A minibinder for a probable nicotinate-nucleotide adenylyltransferase

The site on this probable nicotinate-nucleotide adenylyltransferase from Alphaproteobacteria spreads over helices, strands and loops, mixing nonpolar side chains with charged ones. A binder must fit this uneven surface while compensating the polar groups it takes out of water.

Target sequence: MARPVPERSAAGPRPPVHSGLLRDAARWEGRTVGLYGGSFNPGHEGHLHVALEALKRLPVDAVWLMVSPGNPLKDDTDMAPFDARLESARELADRHPGLFASDVENRLGTRYTAETVRALRRFMPKTSFIWMMGADNMATFHLWRDWQDIAMTVPIAIFDRPQYSQHGLSGHLAQRFAANRVPARMIRADRAPAWAFLTIPRHPASATLIRQALGREWHSPAPLTGEQQET

Starting design, a helical minibinder of 77 residues: GAMMAVDELIKTLADYKEGKYKSFEEFKKRFKKIRKEARKAIKEDGLYFEDNKEELRKYVRGARVVARRYEKKAKKQ

Structure prediction before any mutation:
């Protein structure tokens, strides 16, 4: 993977590093997007399962499978080229109309999540974003560059991992922003700080069978106890 | 916790379909035990808000529907 785009020089005009993003920005006006970052090396059913649960349970219109540019300072002999990983994410995204493969960090030239979310708000101000991450990342989130700014910029949805649940919930994100924890359905895309902790059971093939078996019931909110009894 | 109990329940469905049980009756015994444990784990859970518990209950109900479909197939043989 090539090094990130260097800082602009003072020499001559050049296209904005984000030119493809601006052409697409109108498509996303008024929409809320879940940002699901990963290497997608390759994309697999587990990525799809998490993304589908997010579409159902978060107030998002779409989920971006946000393919990382890679780390140019690291030996990436086991990392497929960026274009192959992006194509892998596109193959997953093609399986549902709410999913989209995204090269946005590569186009923005950003390496840190704080930079990415600030740039997205700057260049797509009519689009709302929710950051998605696993509980394994939650436990170490306070070590991310400008981590508190991330939490102040976008709401955060955390999908649970059984071995990390208690560790993440006792970590610095949960403690610093304890008052900002909300149920997933109550996240408002324009109101950071906010974070939600979502159960996403594993085993995608069985989850697919269950979703198909429940049909319309799968998508309905569970009825309130009083309404179910009285109706 | 509650998510692990639900994971174990839905795993039994995959395991049955992959032929990891010697019979439907062996699967049914295991499934009923784990389903009871999953319902208890959701009820007693202290980590999740009710919206997450509602989602877990959907998995438990759907798993039961799938298991009933397996039963119908097993009785036709």
């Amino acid at each position: 993977m090539a090094r990130p785009v260097p800082e602009r020089s003072a020499a001559g005009p050049r296209p904005p590093v984000h030119s493809g993003l601006l052409r697409d920005a109108a498509r996303w006006e008024g929409r809320t997007v879940g940002l699901y970052g990963g290497s997608f090396n390759p994309g697999h059913e587990g990525h799809l399962h998490v993304a589908l649960e997010a579409l159902k349970r978060l107030p998002v219109d779409a989920v971006w499978l946000m393919v990382s540019p890679g780390n140019p300072l690291k030996d990436d002999t086991d990392m497929a080229p960026f274009d192959a990983r992006l194509e892998s994410a596109r193959e997953l995204a093609d399986r549902h109309p709410g999913l989209f493969a995204s090269d946005v960090e590569n186009r923005l030239g950003t390496r840190y999540t704080a930079e990415t979310v600030r740039a997205l708000r700057r260049f797509m101000p009519k689009t709302s974003f929710i950051w998605m991450m696993g509980a394994d990342n939650m436990a170490t989130f306070h070590l991310w560059r400008d981590w508190q700014d991330i939490a102040m910029t976008v709401p955060i949805a955390i999908f649970d991992r059984p071995q990390y649940s208690q560790h993440g919930l006792s970590g610095h994100l949960a403690q610093r922003f304890a008052a900002n924890r909300v149920p997933a359905r109550m996240i408002r895309a324009d109101r950071a700080p906010a974070w939600a902790f979502l159960t996403i059971p594993r085993h995608p093939a069985s989850a697919t069978l269950i979703r198909q078996a429940l049909g319309r019931e799968w998508h309905s909110p569970a009825p309130l106890t009083g309404e179910q009894q009285e109706t | 916790g509650a998510m692990m109990a639900v994971d174990e329940l839905i795993k039994t469905l995959a395991d049955y379909k992959e032929g990891k049980y010697k019979s439907f009756e062996e699967f049914k015994k295991r499934f009923k035990k784990i389903r009871k444990e999953a319902r208890k784990a959701i009820k007693e859970d202290g980590l999740y808000f009710e919206d997450n518990k509602e989602e877990l209950r959907k998995y438990v109900r759907g798993a039961r529907v799938v298991a009933r479909r397996y039963e119908k197939k097993a009785k036709k043989q």

All structures and binding outcomes described here come from computation, and none has been measured. Each mutant is made from, and compared with, the best design so far, called the parent.

1. L47D replaces a binder loop leucine that rests on target Leu169 and hydrogen-bonds through its backbone to Arg181. The mutant is disfavored by the calculation. No reliable pose emerges, but a carboxylate is probably a poor partner for the nonpolar side chain of Leu169.

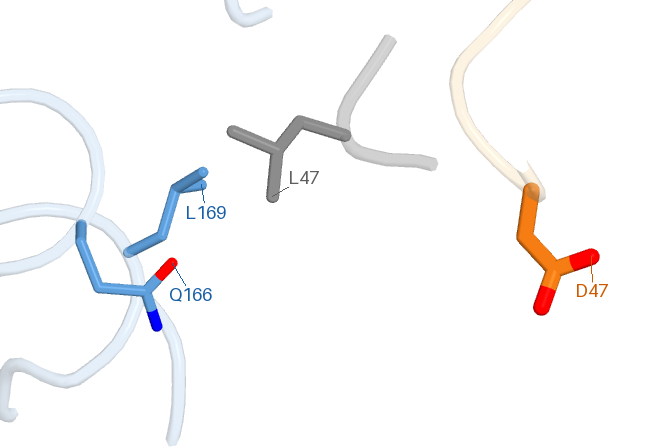
L47D, overlaid on the parent's pose near target Gln166 and Leu169, with the old side chain gray, the new one orange and target residues blue. Throughout, dashed lines are the polar contacts of just the one model drawn; the text follows the consensus of the predictions, so the two can differ.

2. G62I adds a branched side chain in binder helix 3, where glycine only grazes target Ile210, Ala213 and Leu214. By the model, this mutant is less likely to bind. Its placement is uncertain. The neighbors are nonpolar, but the helices may lie too close to admit isoleucine.

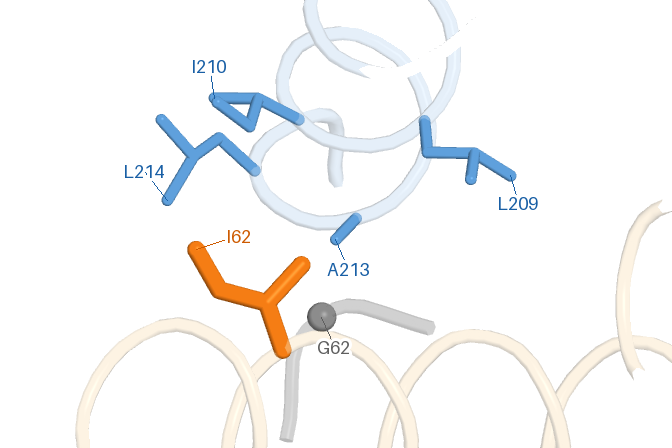
G62I beside target Leu209, Ile210, Ala213 and Leu214.

3. E54F+E55D alters adjacent binder glutamates: Glu54 touches target Ala222, and Glu55 lies against target Arg57, near the like charge of target Glu53. The pair is computed to be strongly unfavorable. With no dependable structure, the cost could lie in the bulky ring, the shortened acid or both.

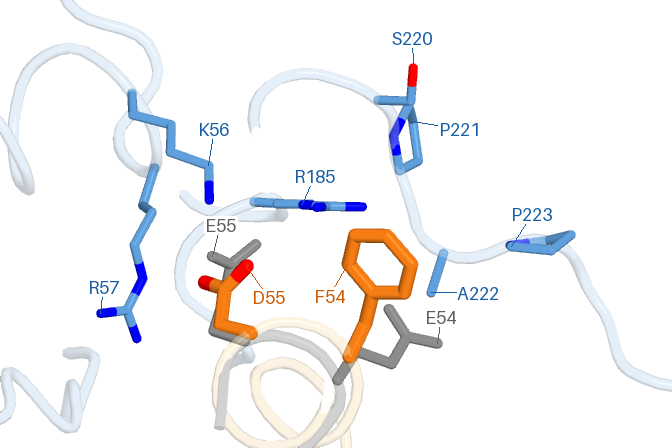
E54F+E55D, overlaid on the parent's pose near target Lys56, Arg57, Arg185 and Ala222.

4. E55V removes the binder's acid from beside target Arg57 and Glu53. Predicted binding is essentially unchanged, and the parent is kept. Valine still touches Arg57, so relief from repulsion by Glu53 may offset the lost attraction to the arginine.

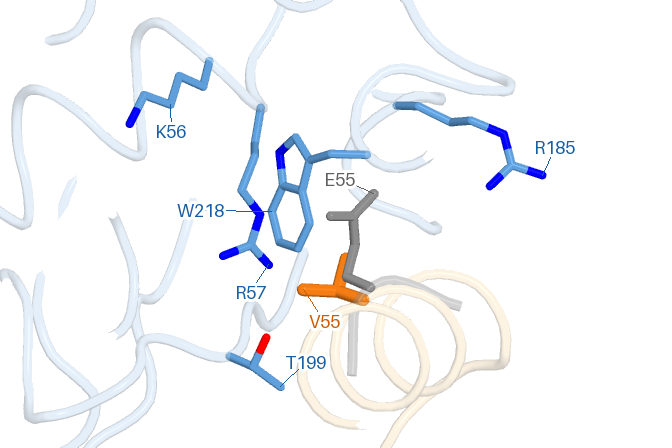
E55V among target Lys56, Arg57, Arg185, Thr199 and Trp218.

5. L56Y exchanges a leucine in binder helix 3 that sits against target Thr199. The substitution is predicted to destabilize the complex greatly. The model finds no convincing arrangement, perhaps because the long, rigid tyrosine cannot fit against the target strand.

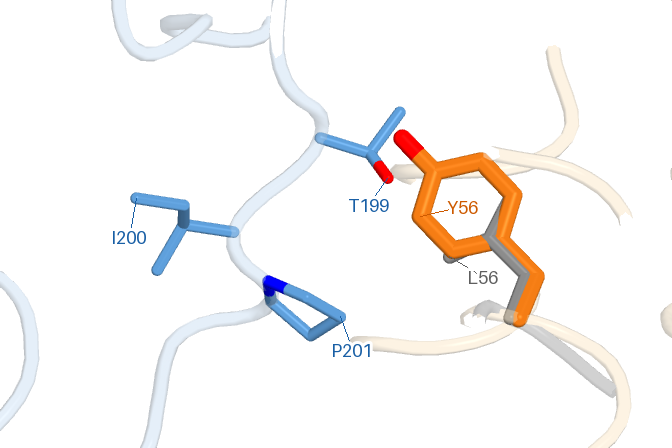
L56Y, overlaid on the parent's pose near target Thr199, Ile200 and Pro201.

6. D7H+K58I changes two charged binder residues. Asp7 forms a salt bridge with target Arg202 and hydrogen-bonds to its backbone. Lys58, near the like charge of target Arg185, lies along Leu214 and Trp218 and hydrogen-bonds to the backbone of Trp218 and Ser220. The calculation disfavors the mutant and leaves its pose unresolved. Either substitution could cost polar interactions, and their effects cannot be separated.

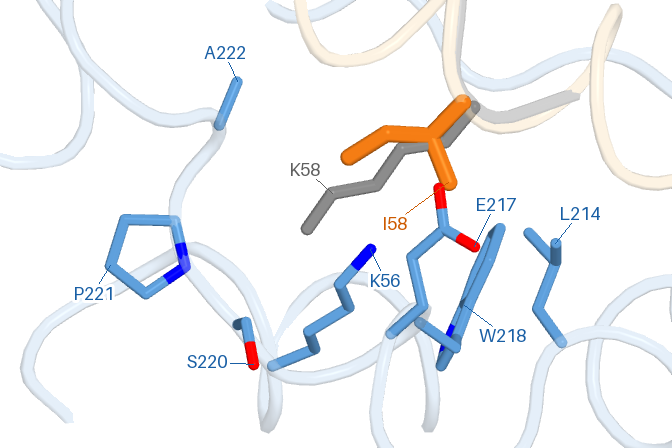
K58I, overlaid on the parent's pose near target Leu214, Glu217, Trp218 and Ser220.

7. A14Y+Y59M enlarges binder Ala14, which just brushes target Ser206, and replaces binder Tyr59, which nestles among target Pro201, Ala207, Ile210 and Trp218. The mutant is far less likely to bind, by the model. Its contacts cannot be assigned; lost aromatic packing at 59 and crowding at 14 are both plausible.

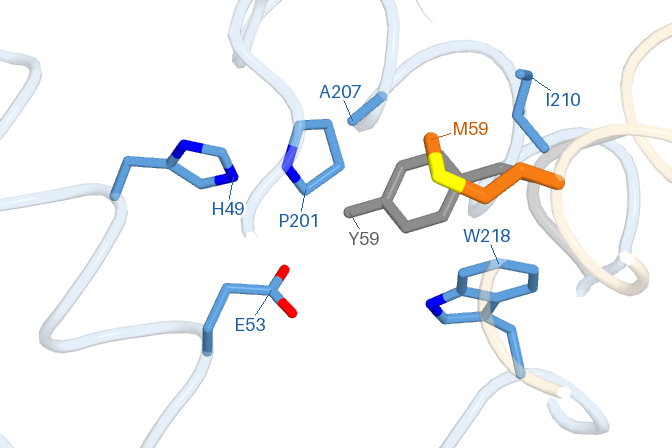
Y59M among target Pro201, Ala207, Ile210 and Trp218.

8. I10N puts an amide in binder helix 1, where isoleucine contacts target Pro201, Ser206 and Ile210. The change is computed to be unfavorable, and no clear binding mode results. Asparagine would probably shed water here without finding enough hydrogen bonds in return.

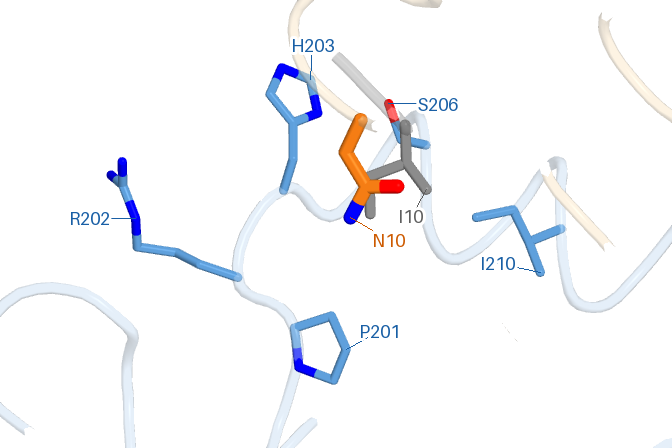
I10N near target Pro201, Ser206 and Ile210.

9. N52R+Y59G replaces binder Asn52, which touches target Thr199 and hydrogen-bonds to the backbone of Phe197, along with the binder tyrosine that meets target Pro201, Ala207, Ile210 and Trp218. The calculation strongly disfavors this combination and gives no trustworthy pose. Glycine could leave a cavity and loosen the helix, though the arginine may also contribute.

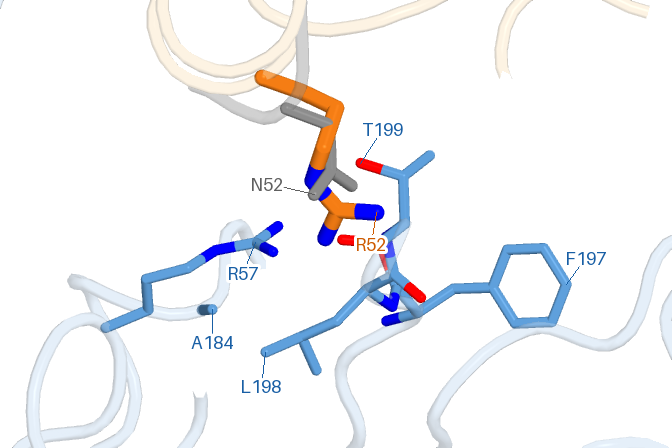
N52R, overlaid on the parent's pose near target Arg57, Phe197 and Thr199.

10. N52E+V65I changes the same binder asparagine, beside target Phe197 and Thr199, together with binder Val65, which touches target Ala213. The pair is predicted to stabilize the complex, and this mutant becomes the parent. Glu52 trades the old contacts for a salt bridge with target Arg181, while Ile65 reaches target Leu214 as well as Ala213. Elsewhere, binder Asp7 gains target Pro162, binder Asp51 shifts from target Pro183 to Arg185, and binder Leu56 leaves target Thr199. Charge pairing, fuller nonpolar packing or both may account for the gain.

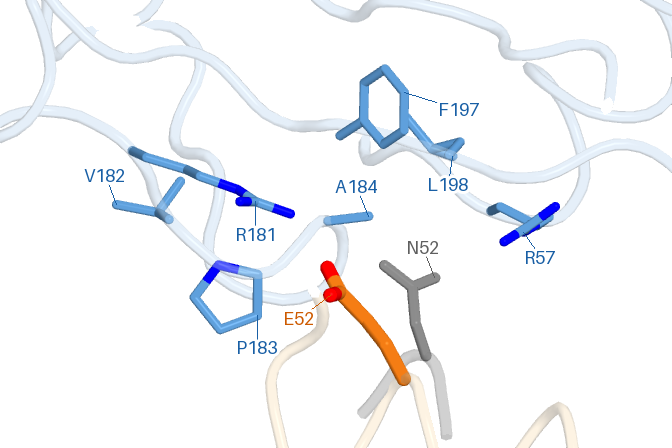
N52E near target Arg57, Arg181, Pro183 and Phe197.

11. E8Q neutralizes a binder glutamate that, in the new parent, forms a salt bridge with target Arg202. The computed effect is about neutral, so Glu8 stays. Glutamine makes no lasting target contact, and other contacts shift, with binder Tyr48 gaining a hydrogen bond to target Ser165 and binder Ile65 losing target Leu214. The bridge seems either to be worth little or to be compensated.

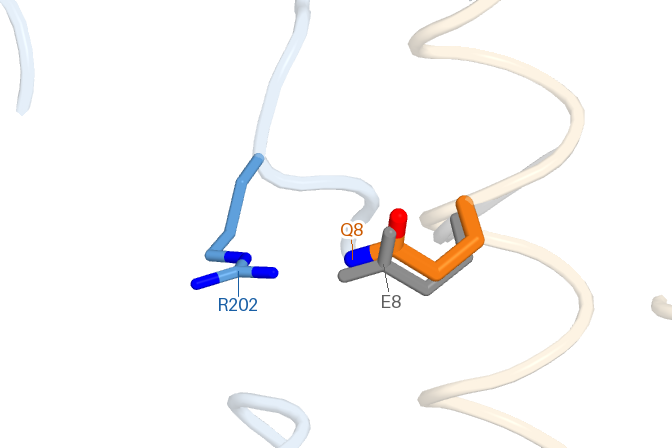
E8Q beside target Arg202.

12. D7L replaces the binder aspartate that touches target Pro162 and engages both the charge and the backbone of Arg202. By the model, binding becomes much less likely. No pose is well supported, but leucine can make neither polar interaction, which suggests that Asp7 matters far more than its neighbor Glu8.

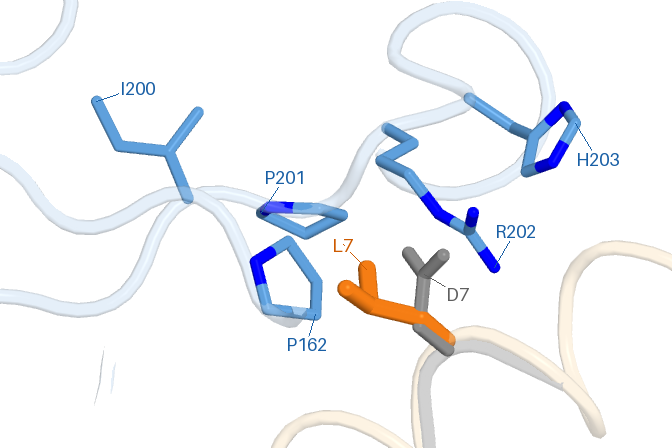
D7L, overlaid on the parent's pose near target Pro162, Pro201 and Arg202.

13. L47D+F49E puts two acids in the binder loop, where Leu47 meets target Leu169 and Phe49 covers target Arg181, Val182 and Pro183. The mutant is computed to be unfavorable. Asp47 keeps the leucine's contacts and Glu49 forms a salt bridge with Arg181, but the ring's packing is gone, as is the bridge from binder Glu8 to target Arg202. The new ion pair apparently does not repay these losses, though L47D was also disfavored alone in the earlier parent.

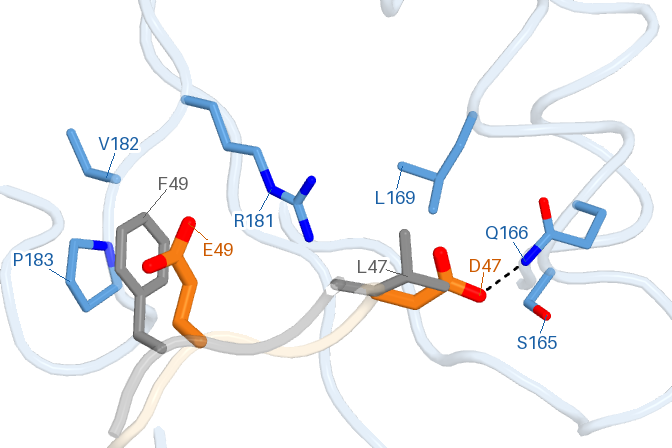
L47D+F49E near target Leu169, Arg181, Val182 and Pro183.

14. M3F places a ring in binder helix 1, where methionine touches target Pro162, Thr199 and Pro201. The calculation favors the substitution, and it is carried forward. Phe3 retains those partners and adds target Asp160, Arg161 and Ile200. Binder Ala14 also gains target His203, and binder Glu54 gains target Pro223. The broad, rigid ring probably fills the space between two target segments better than a flexible chain does.

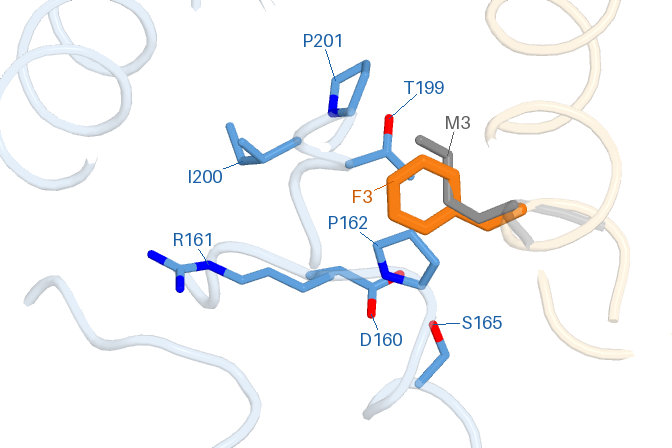
M3F among target Asp160, Arg161, Pro162, Thr199, Ile200 and Pro201.

15. M4I+I65K alters binder Met4, which lies on target Pro162 and Gln163, and binder Ile65, which lies on target Ala213 and Leu214. Together they are predicted to destabilize the complex severely, leaving the binder's position in doubt. A charge on the nonpolar patch may be responsible, but so may the branched side chain at position 4.

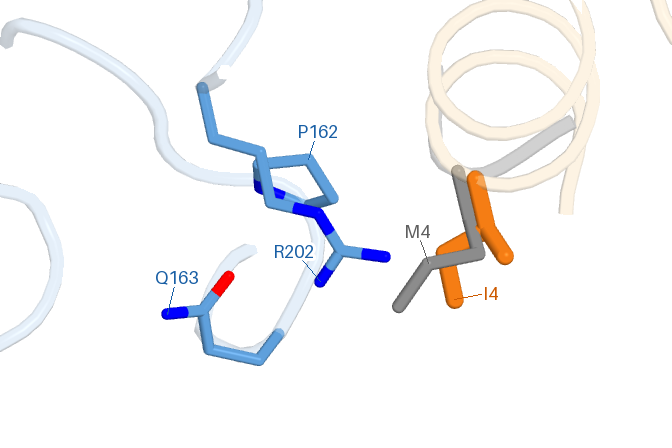
M4I near target Pro162, Gln163 and Arg202.

16. F49L substitutes an aliphatic side chain for the binder ring that covers target Arg181, Val182 and Pro183. This mutant is more likely to bind, by the model, and is adopted. Leu49 keeps the same partners, while binder Tyr48 gains contact with target Phe197 and binder Arg64 with target Thr231. The local contacts do not explain the gain; a smaller side chain may let the loop settle differently.

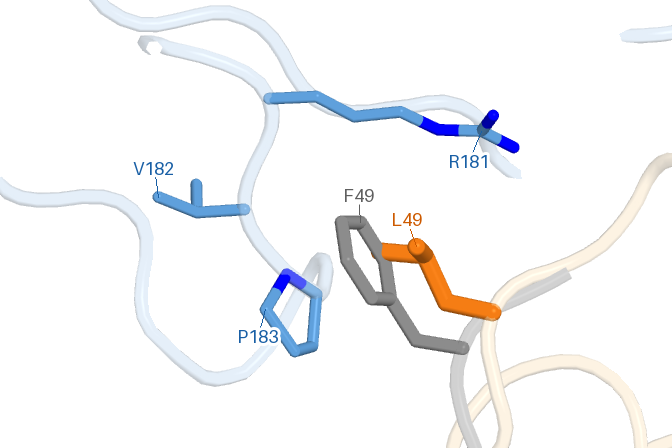
F49L against target Arg181, Val182 and Pro183.

The best design carries M3F+F49L+N52E+V65I. It is strongly favored over the starting design by the calculation, and its interface is predicted with confidence.

Final sequence: GAFMAVDELIKTLADYKEGKYKSFEEFKKRFKKIRKEARKAIKEDGLYLEDEKEELRKYVRGARIVARRYEKKAKKQ

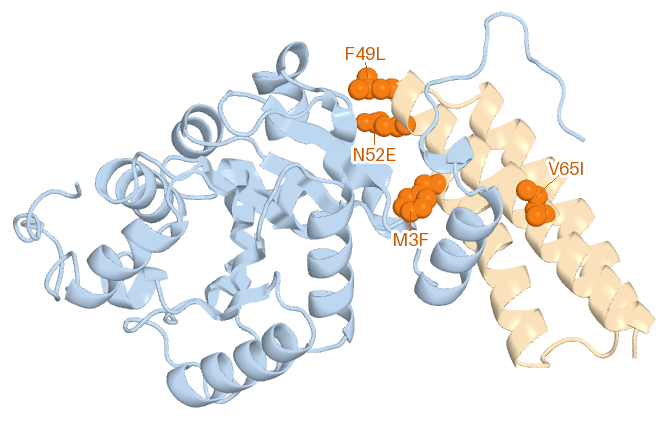
The whole final complex, with the target pale blue, the binder pale orange and the side chains of M3F+F49L+N52E+V65I as orange spheres.

The predictions favor a binder that covers several nonpolar patches with side chains of fitting size. Phenylalanine at binder position 3 spans target Pro162 and the stretch from Thr199 to Pro201. Leucines at 47 and 49 suit target Leu169 and the stretch from Arg181 to Pro183. Binder Ile10 and Tyr59 meet target Pro201 and Ile210, and binder Ile65 rests on target Ala213, although positions 59 and 65 were changed only in pairs.

Among polar contacts, the clearest predicted preference is for aspartate at binder position 7, facing target Arg202. Binder Glu52 opposite target Arg181, and binder Lys58 along the target backbone near Trp218, have support only from double mutants, while the charges at binder positions 8 and 55 each appear dispensable. The predictions argue against isoleucine in place of Gly62, tyrosine at 56, a nonpolar residue at 7, and polar or charged replacements for the binder's packed hydrophobic side chains, even where a new salt bridge can form.